Mutating a nanobody against a BolA superfamily protein

The target is a putative transcriptional regulator of the BolA superfamily, from Gammaproteobacteria.

Target sequence: MIEDIKNRLSEHFPDSDITVQGEGSHYDLQVISSAFDGVRPVKRQQMVYAAINDWIRDGALHAVNIKAISPSE

Starting nanobody, numbered sequentially along the chain: EVQLVESGGGLVQAGDSLRLSCTASGRTISTYVVAWFRQAPGKEREFVSVIRPDIGITDYADSVRGRFSISADSAKNTVYLQMNSLKPEDTAVYYCAVNLNPDAIIAKYEKDYDHWGQGTQVTVSS

All structures and binding effects here are model predictions, and none should be taken as an experimental finding.

1. Assessed I57->Y and D59->L in CDR2, and the binder is predicted to underperform the starting sequence, which is the working design for now. The new tyrosine lies against the target's Y49, as the isoleucine did. L59 rests on the target's I56, where the aspartate only grazed I56 and R57. The contacts don't explain the decline, and both mutations are dropped.

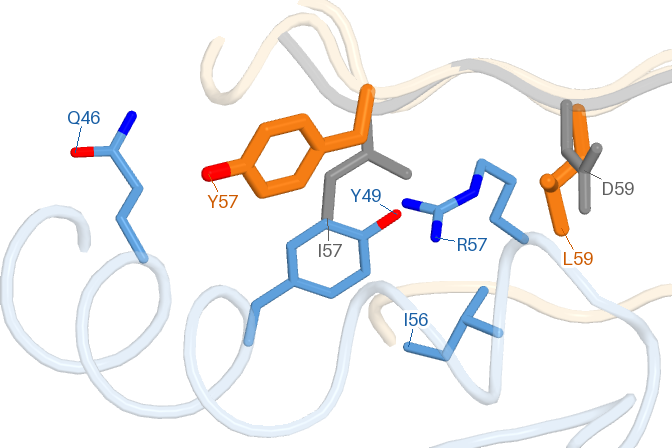
I57->Y and D59->L near the target's Y49, I56 and R57, with old side chains in gray, new ones in orange and target residues in blue. Dashes in these pictures mark polar contacts in a single prediction; the discussion ignores those that don't recur across predictions.

2. The mutant with R52->G in CDR2 and D112->E in CDR3 looks, in the model, like a much worse binder than the working design. Glycine has no side chain to replace the arginine's hydrogen bond to the target's Q45. The longer E112 gains a hydrogen bond to the target's H26 and leans on A63, both of which the aspartate scarcely reached. That makes position 52 the likelier culprit. The pair is discarded.

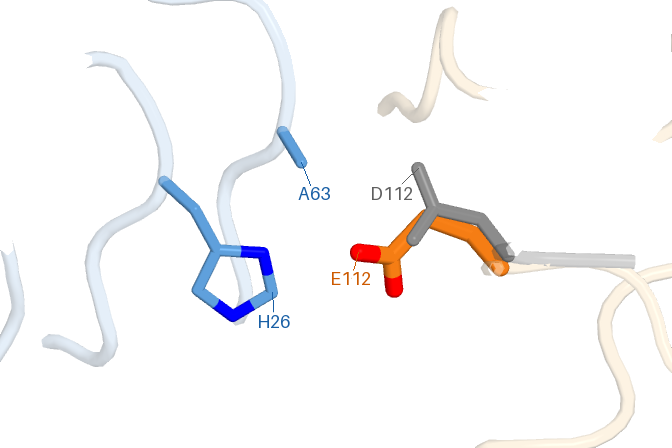
D112->E beside the target's H26 and A63.

3. Under D54->W and I55->T, both in CDR2, predicted binding is far worse. W54 sits on the target's V42, as the aspartate did. T55 keeps the backbone hydrogen bond and side-chain contact with the target's Q46, and also touches V42. No contact is obviously lost, so the cause is unclear, though the loop may not tolerate a bulky ring in place of a small acid. Neither mutation is kept.

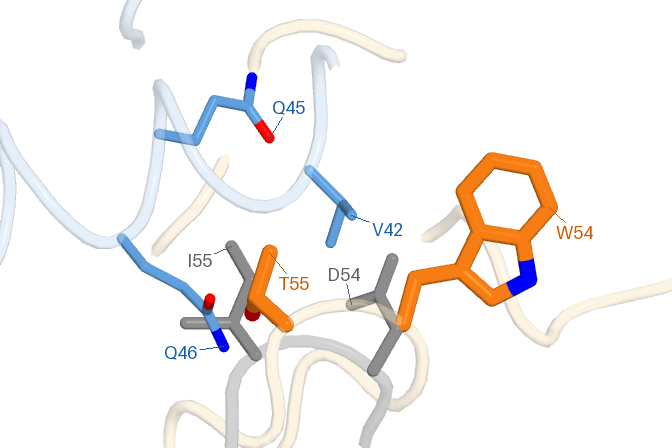
D54->W and I55->T by the target's V42, Q45 and Q46.

4. With D103->S and I106->K in CDR3, the model suggests the binder may well bind less avidly. S103 keeps its backbone pairing with the target's I66 and adds a backbone hydrogen bond to Q45, but loses the salt bridge to K67 and the packing against I66 and K67. K106 hydrogen bonds to the backbone of the target's I56 and L61 and lies along I56 and H62, giving up the isoleucine's nonpolar contact with A63 and V64. Either loss could matter, and the working design stays.

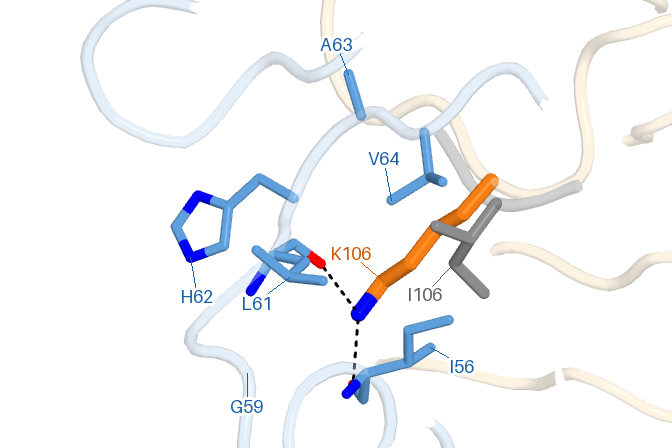
I106->K among the target's I56, L61, H62, A63 and V64.

5. For the CDR3 mutant I105->K with Y109->E, predicted affinity declines sharply, and the model cannot place the binder with confidence. In the working design, I105 nestles among the target's Q45, Y49 and I66 while its backbone pairs with V64, and Y109 hydrogen bonds to the target's S25 and H62. Burying a lysine in that largely nonpolar spot is plausibly costly, but the two effects can't be separated. Both mutations are dropped.

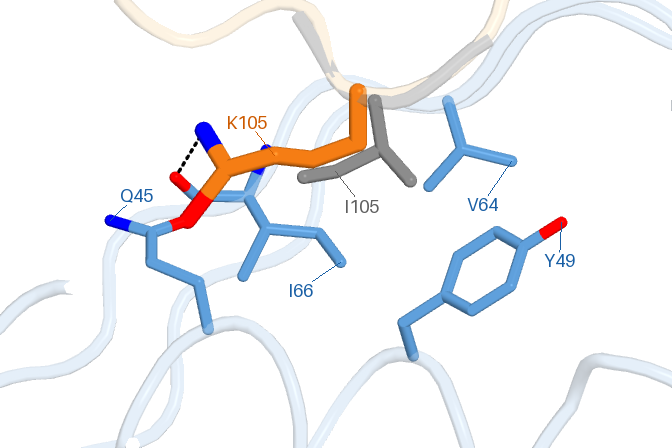
I105->K with the target's Q45, Y49, V64 and I66.

6. Assessed A104->T and I105->V in CDR3, and the binder is predicted to outperform the working design. The alanine only brushed the target's V64 and N65, whereas threonine's hydroxyl can account for a new hydrogen bond to N65. V105 keeps the backbone pairing with the target's V64 and fits against Q45, V64 and I66. Both new residues are beta-branched, which may suit a loop running like a strand alongside the target's own. This becomes the working design.

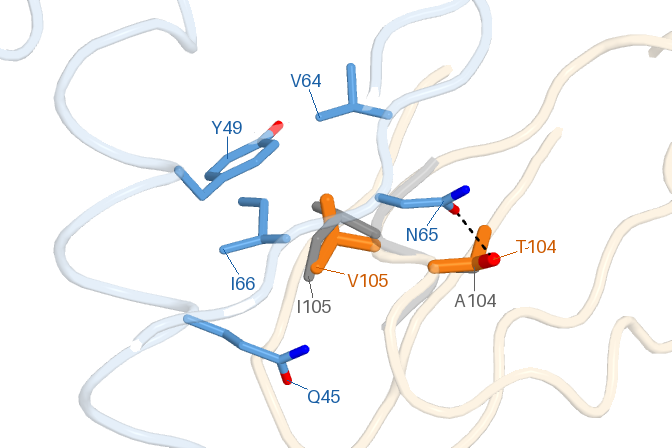
A104->T and I105->V along the target's V64, N65 and I66, with Q45 and Y49.

7. The CDR3 mutant Y109->P with D112->E looks like a better binder than the working design in the prediction. Proline gives up the tyrosine's hydrogen bonds to the target's S25 and H62, but still rests on H62 and may stiffen the loop. E112 again reaches the target's H26 and A63. Its presence in an improved design strengthens the suspicion that R52->G hurt mutant 2. Both mutations are carried forward.

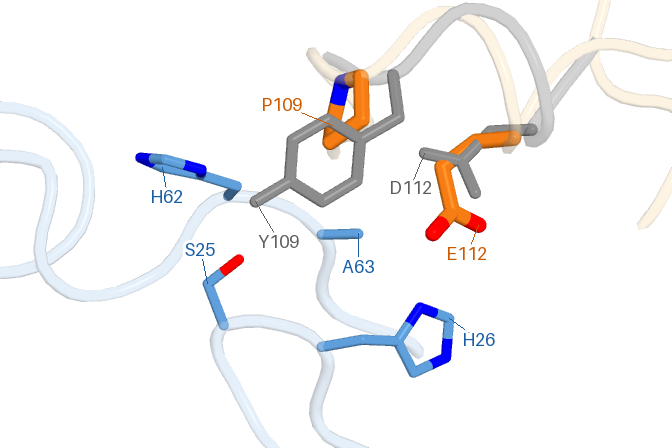
Y109->P and D112->E near the target's S25, H26, H62 and A63.

8. Under I55->R in CDR2 and A107->L in CDR3, modelled binding is much worse, with no reliable placement on the target. I55 had been touching the target's V42, with its backbone hydrogen bonded to Q46, while A107 sat at the fringe of H62 and A63. A long charged residue could be awkward at the first site, and a leucine could crowd the second. Neither is retained.

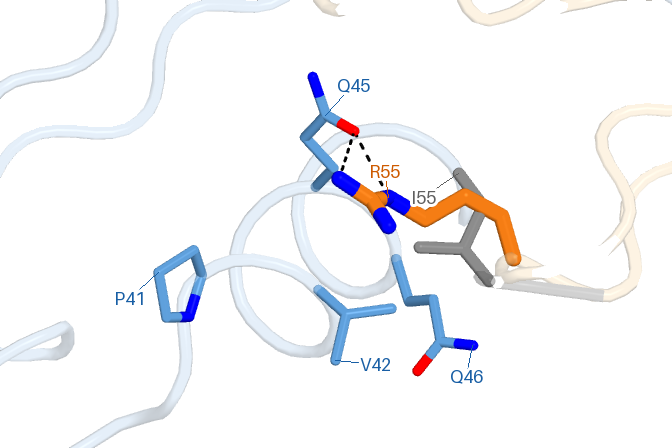
I55->R near the target's P41, V42, Q45 and Q46.

9. With I55->R again, this time alongside A107->G, the binder is expected to bind far less avidly. Once more no trustworthy complex emerges. Glycine cannot crowd the target's H62 and A63, so the shared arginine next to the target's V42 and Q46 is the simplest explanation for both results. Position 107 might also need exactly an alanine. The working design is unchanged.

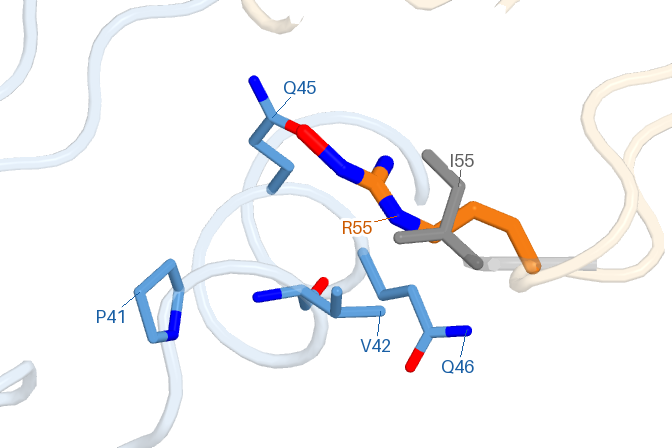
I55->R with the target's P41, V42, Q45 and Q46 around it.

10. For the mutant with I55->M in CDR2 and D103->E in CDR3, predicted affinity improves. The flexible, nonpolar methionine spreads across the target's helix, adding packing with Q45, Q46 and Y49 to the V42 contact and keeping the backbone hydrogen bond to Q46. E103 still pairs with the backbone of the target's I66 and lies against K67, though the salt bridge is gone. The broader coverage by M55 seems the likelier source of the gain. Both join the working design.

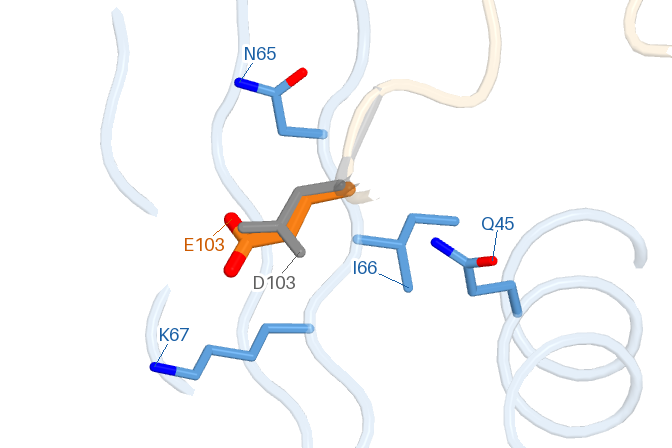
D103->E beside the target's N65, I66 and K67.

11. Assessed A107->H and P109->Q in CDR3, and the binder is predicted to underperform the working design by a wide margin. H107 presses on the target's A63, while Q109 loses the proline's contact with H62 and finds no lasting partner. The binder's K108 now leans on H62, but V105 and I106 leave the target's Y49, and E112 loses its hydrogen bond to H26. Such scattered changes suggest that the loop has shifted. The pair is dropped.

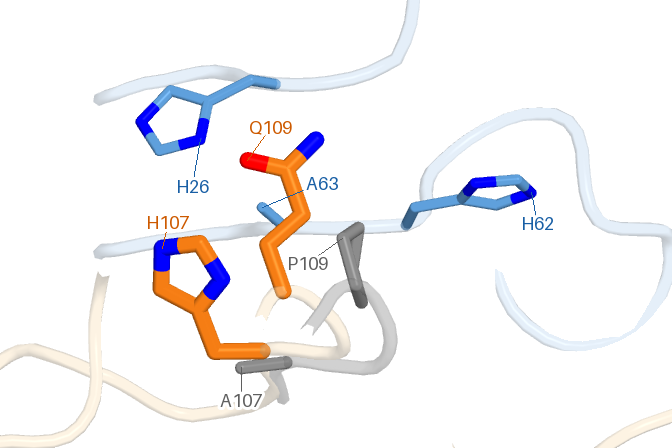
A107->H and P109->Q by the target's H26, H62 and A63.

12. The mutant with D54->L in CDR2 and T104->S in CDR3 looks like a far worse binder in the model. Despite being more hydrophobic, L54 only skims the target's V42, where the aspartate sat firmly. S104 keeps a hydroxyl but loses the hydrogen bond to the target's N65, perhaps because threonine's methyl helped orient that group. The binder's V105 and I106 also come away from the target's Y49. Neither mutation is kept.

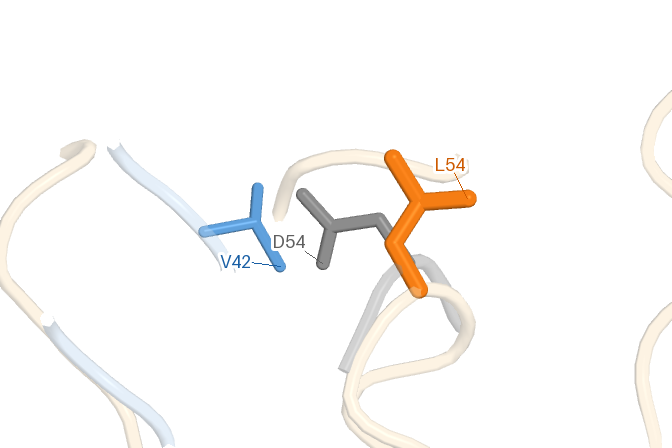
D54->L next to the target's V42.

13. Under E103->D and V105->Y in CDR3, predicted binding is much worse, and the model finds no dependable arrangement of the complex. Earlier working designs already had an aspartate at 103, facing the target's K67, so suspicion falls on the tyrosine. V105 is enclosed by the target's Q45, Y49, V64 and I66, where an aromatic ring probably has no room. The working design stands.

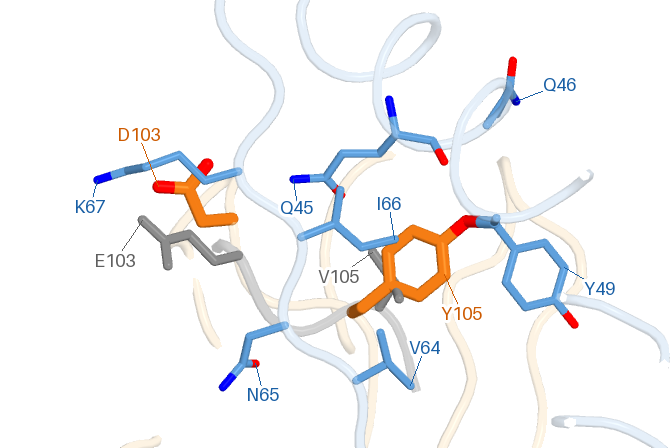
E103->D and V105->Y with the target's Q45, Y49, V64, I66 and K67.

14. With M55->L in CDR2 and V105->I in CDR3, the binder may well bind less avidly, going by the prediction. L55 still covers the target's V42, Q45 and Q46, but loses Y49 and the backbone hydrogen bond to Q46. I105 makes the same contacts as the valine, although the neighboring I106 slips off the target's Y49. Even conservative swaps seem to loosen the fit against this helix, and both are dropped.

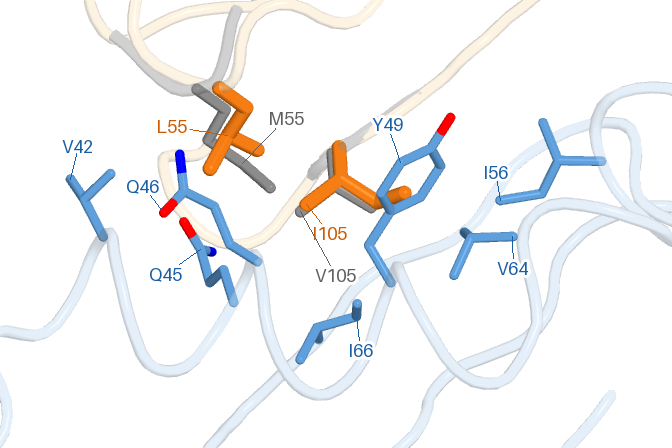
M55->L and V105->I against the target's V42, Q45, Q46, Y49, V64 and I66.

15. For the CDR3 mutant N101->G with T104->R, computed affinity declines steeply. R104 actually engages the target's N65 more extensively than threonine did, while G101 loses a faint contact with that residue. Elsewhere, the binder's P102 loses its backbone hydrogen bond to the target's Q45, and the binder's R65 comes close to the like-charged R57 of the target. A looser loop or a shifted binder may outweigh the local gain. The pair is discarded.

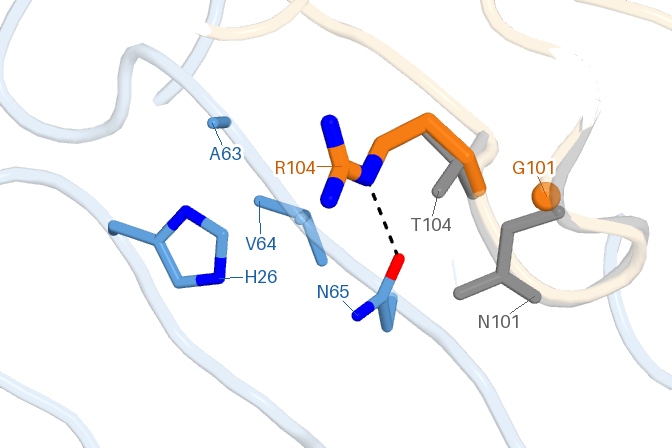
N101->G and T104->R near the target's A63, V64 and N65.

16. Assessed M55->I in CDR2 and P109->E in CDR3, and the binder is predicted to underperform the working design. Isoleucine touches the target's V42 and Q46, but lacks methionine's reach to Q45 and Y49 and loses the backbone hydrogen bond. E109 trades the proline's packing on the target's H62 for a hydrogen bond to it. The result fits a preference for methionine at 55, though losing the proline may contribute. Neither is carried forward.

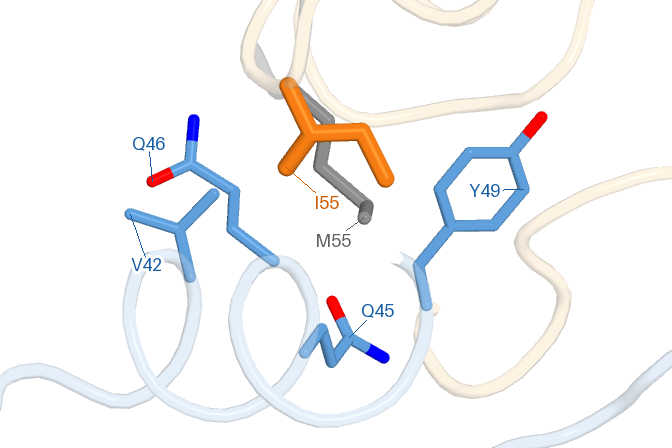
M55->I beside the target's V42, Q45, Q46 and Y49.

17. The mutant with R52->Q in CDR2 and P109->L in CDR3 looks like a much worse binder in the prediction. Glutamine can donate hydrogen bonds, but it is shorter than arginine and makes no stable contact with the target's Q45. L109 lies against the target's H62, as the proline did. The missing bond to Q45 echoes mutant 2, although a less rigid CDR3 could also matter. Both are dropped.

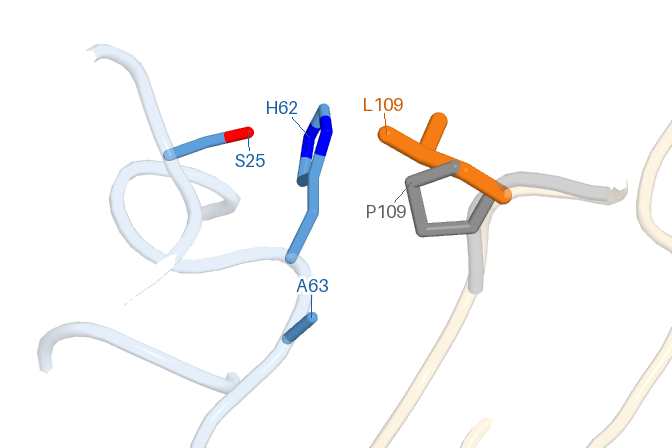
P109->L near the target's S25, H62 and A63.

18. Under R52->K and I57->T in CDR2, predicted binding is essentially unaffected. Lysine preserves the hydrogen bond to the target's Q45, and threonine still rests on Y49. Set against the glycine and glutamine mutants, this suggests that position 52 needs a long, positively charged donor, and that either lysine or arginine can serve. With no clear gain, the working design stays as it is.

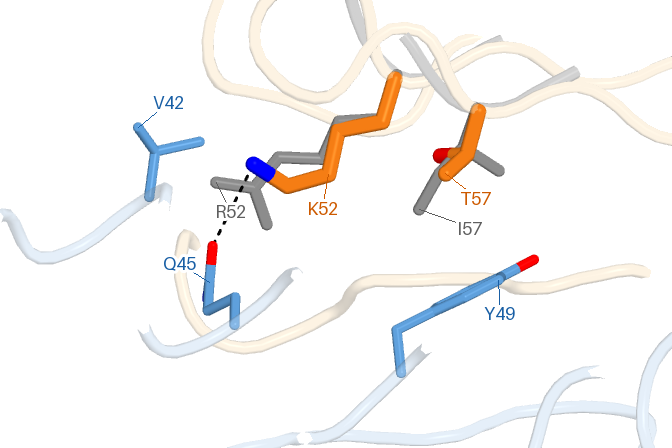
R52->K and I57->T by the target's V42, Q45 and Y49.

19. With E103->Y and A107->V in CDR3, the binder is expected to bind far less avidly. Y103 keeps the backbone pairing with the target's I66 and lies against I66 and K67, while V107 presses on A63. However, the binder's V105 and I106 lose the target's Y49, and I106 also loses A63. This resembles mutant 11, so extra bulk at 107 may be levering the loop out of place. Neither mutation is kept.

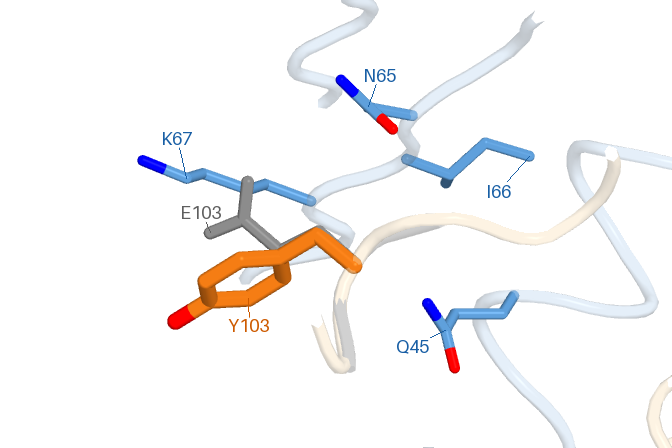
E103->Y beside the target's N65, I66 and K67.

The best design overall is mutant 10, which carries I55->M, D103->E, A104->T, I105->V, Y109->P and D112->E. It is predicted to bind far better than the starting nanobody, and its interface is modelled with confidence.

Final sequence: EVQLVESGGGLVQAGDSLRLSCTASGRTISTYVVAWFRQAPGKEREFVSVIRPDMGITDYADSVRGRFSISADSAKNTVYLQMNSLKPEDTAVYYCAVNLNPETVIAKPEKEYDHWGQGTQVTVSS

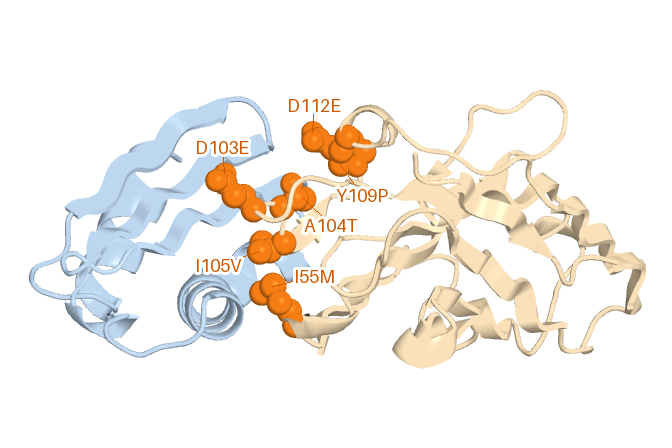
The whole final complex, with the target in pale blue, the binder in pale orange and the side chains that differ from the start as orange spheres.

So what does this target want? The predictions favor a CDR3 that runs along the target's H62 to K67 stretch, with the backbones of binder residues 103, 106, 105 and 108 bonding to I66, V64 and H62. That loop does best with a compact valine at 105 and a nonpolar isoleucine at 106, both reaching the target's Y49. The favored residues around them are an acid at 103 beside the target's K67, threonine at 104 for N65, proline at 109 against H62, and glutamate at 112 to reach H26.

On the target's helix, the predictions favor arginine or lysine at binder position 52 to hydrogen bond with Q45, aspartate at 54 against V42, and methionine at 55 spanning V42 to Y49. Isoleucine or threonine appears acceptable at 57.

They argue against shortening 52, putting large hydrophobic residues at 54 or arginine at 55, placing charge or an aromatic ring at 105, and replacing the alanine at 107. Extra local contacts do not seem to pay when the binder's 105 and 106 come away from the target's Y49. Every mutant changes two positions at once, so each single-residue preference remains an inference.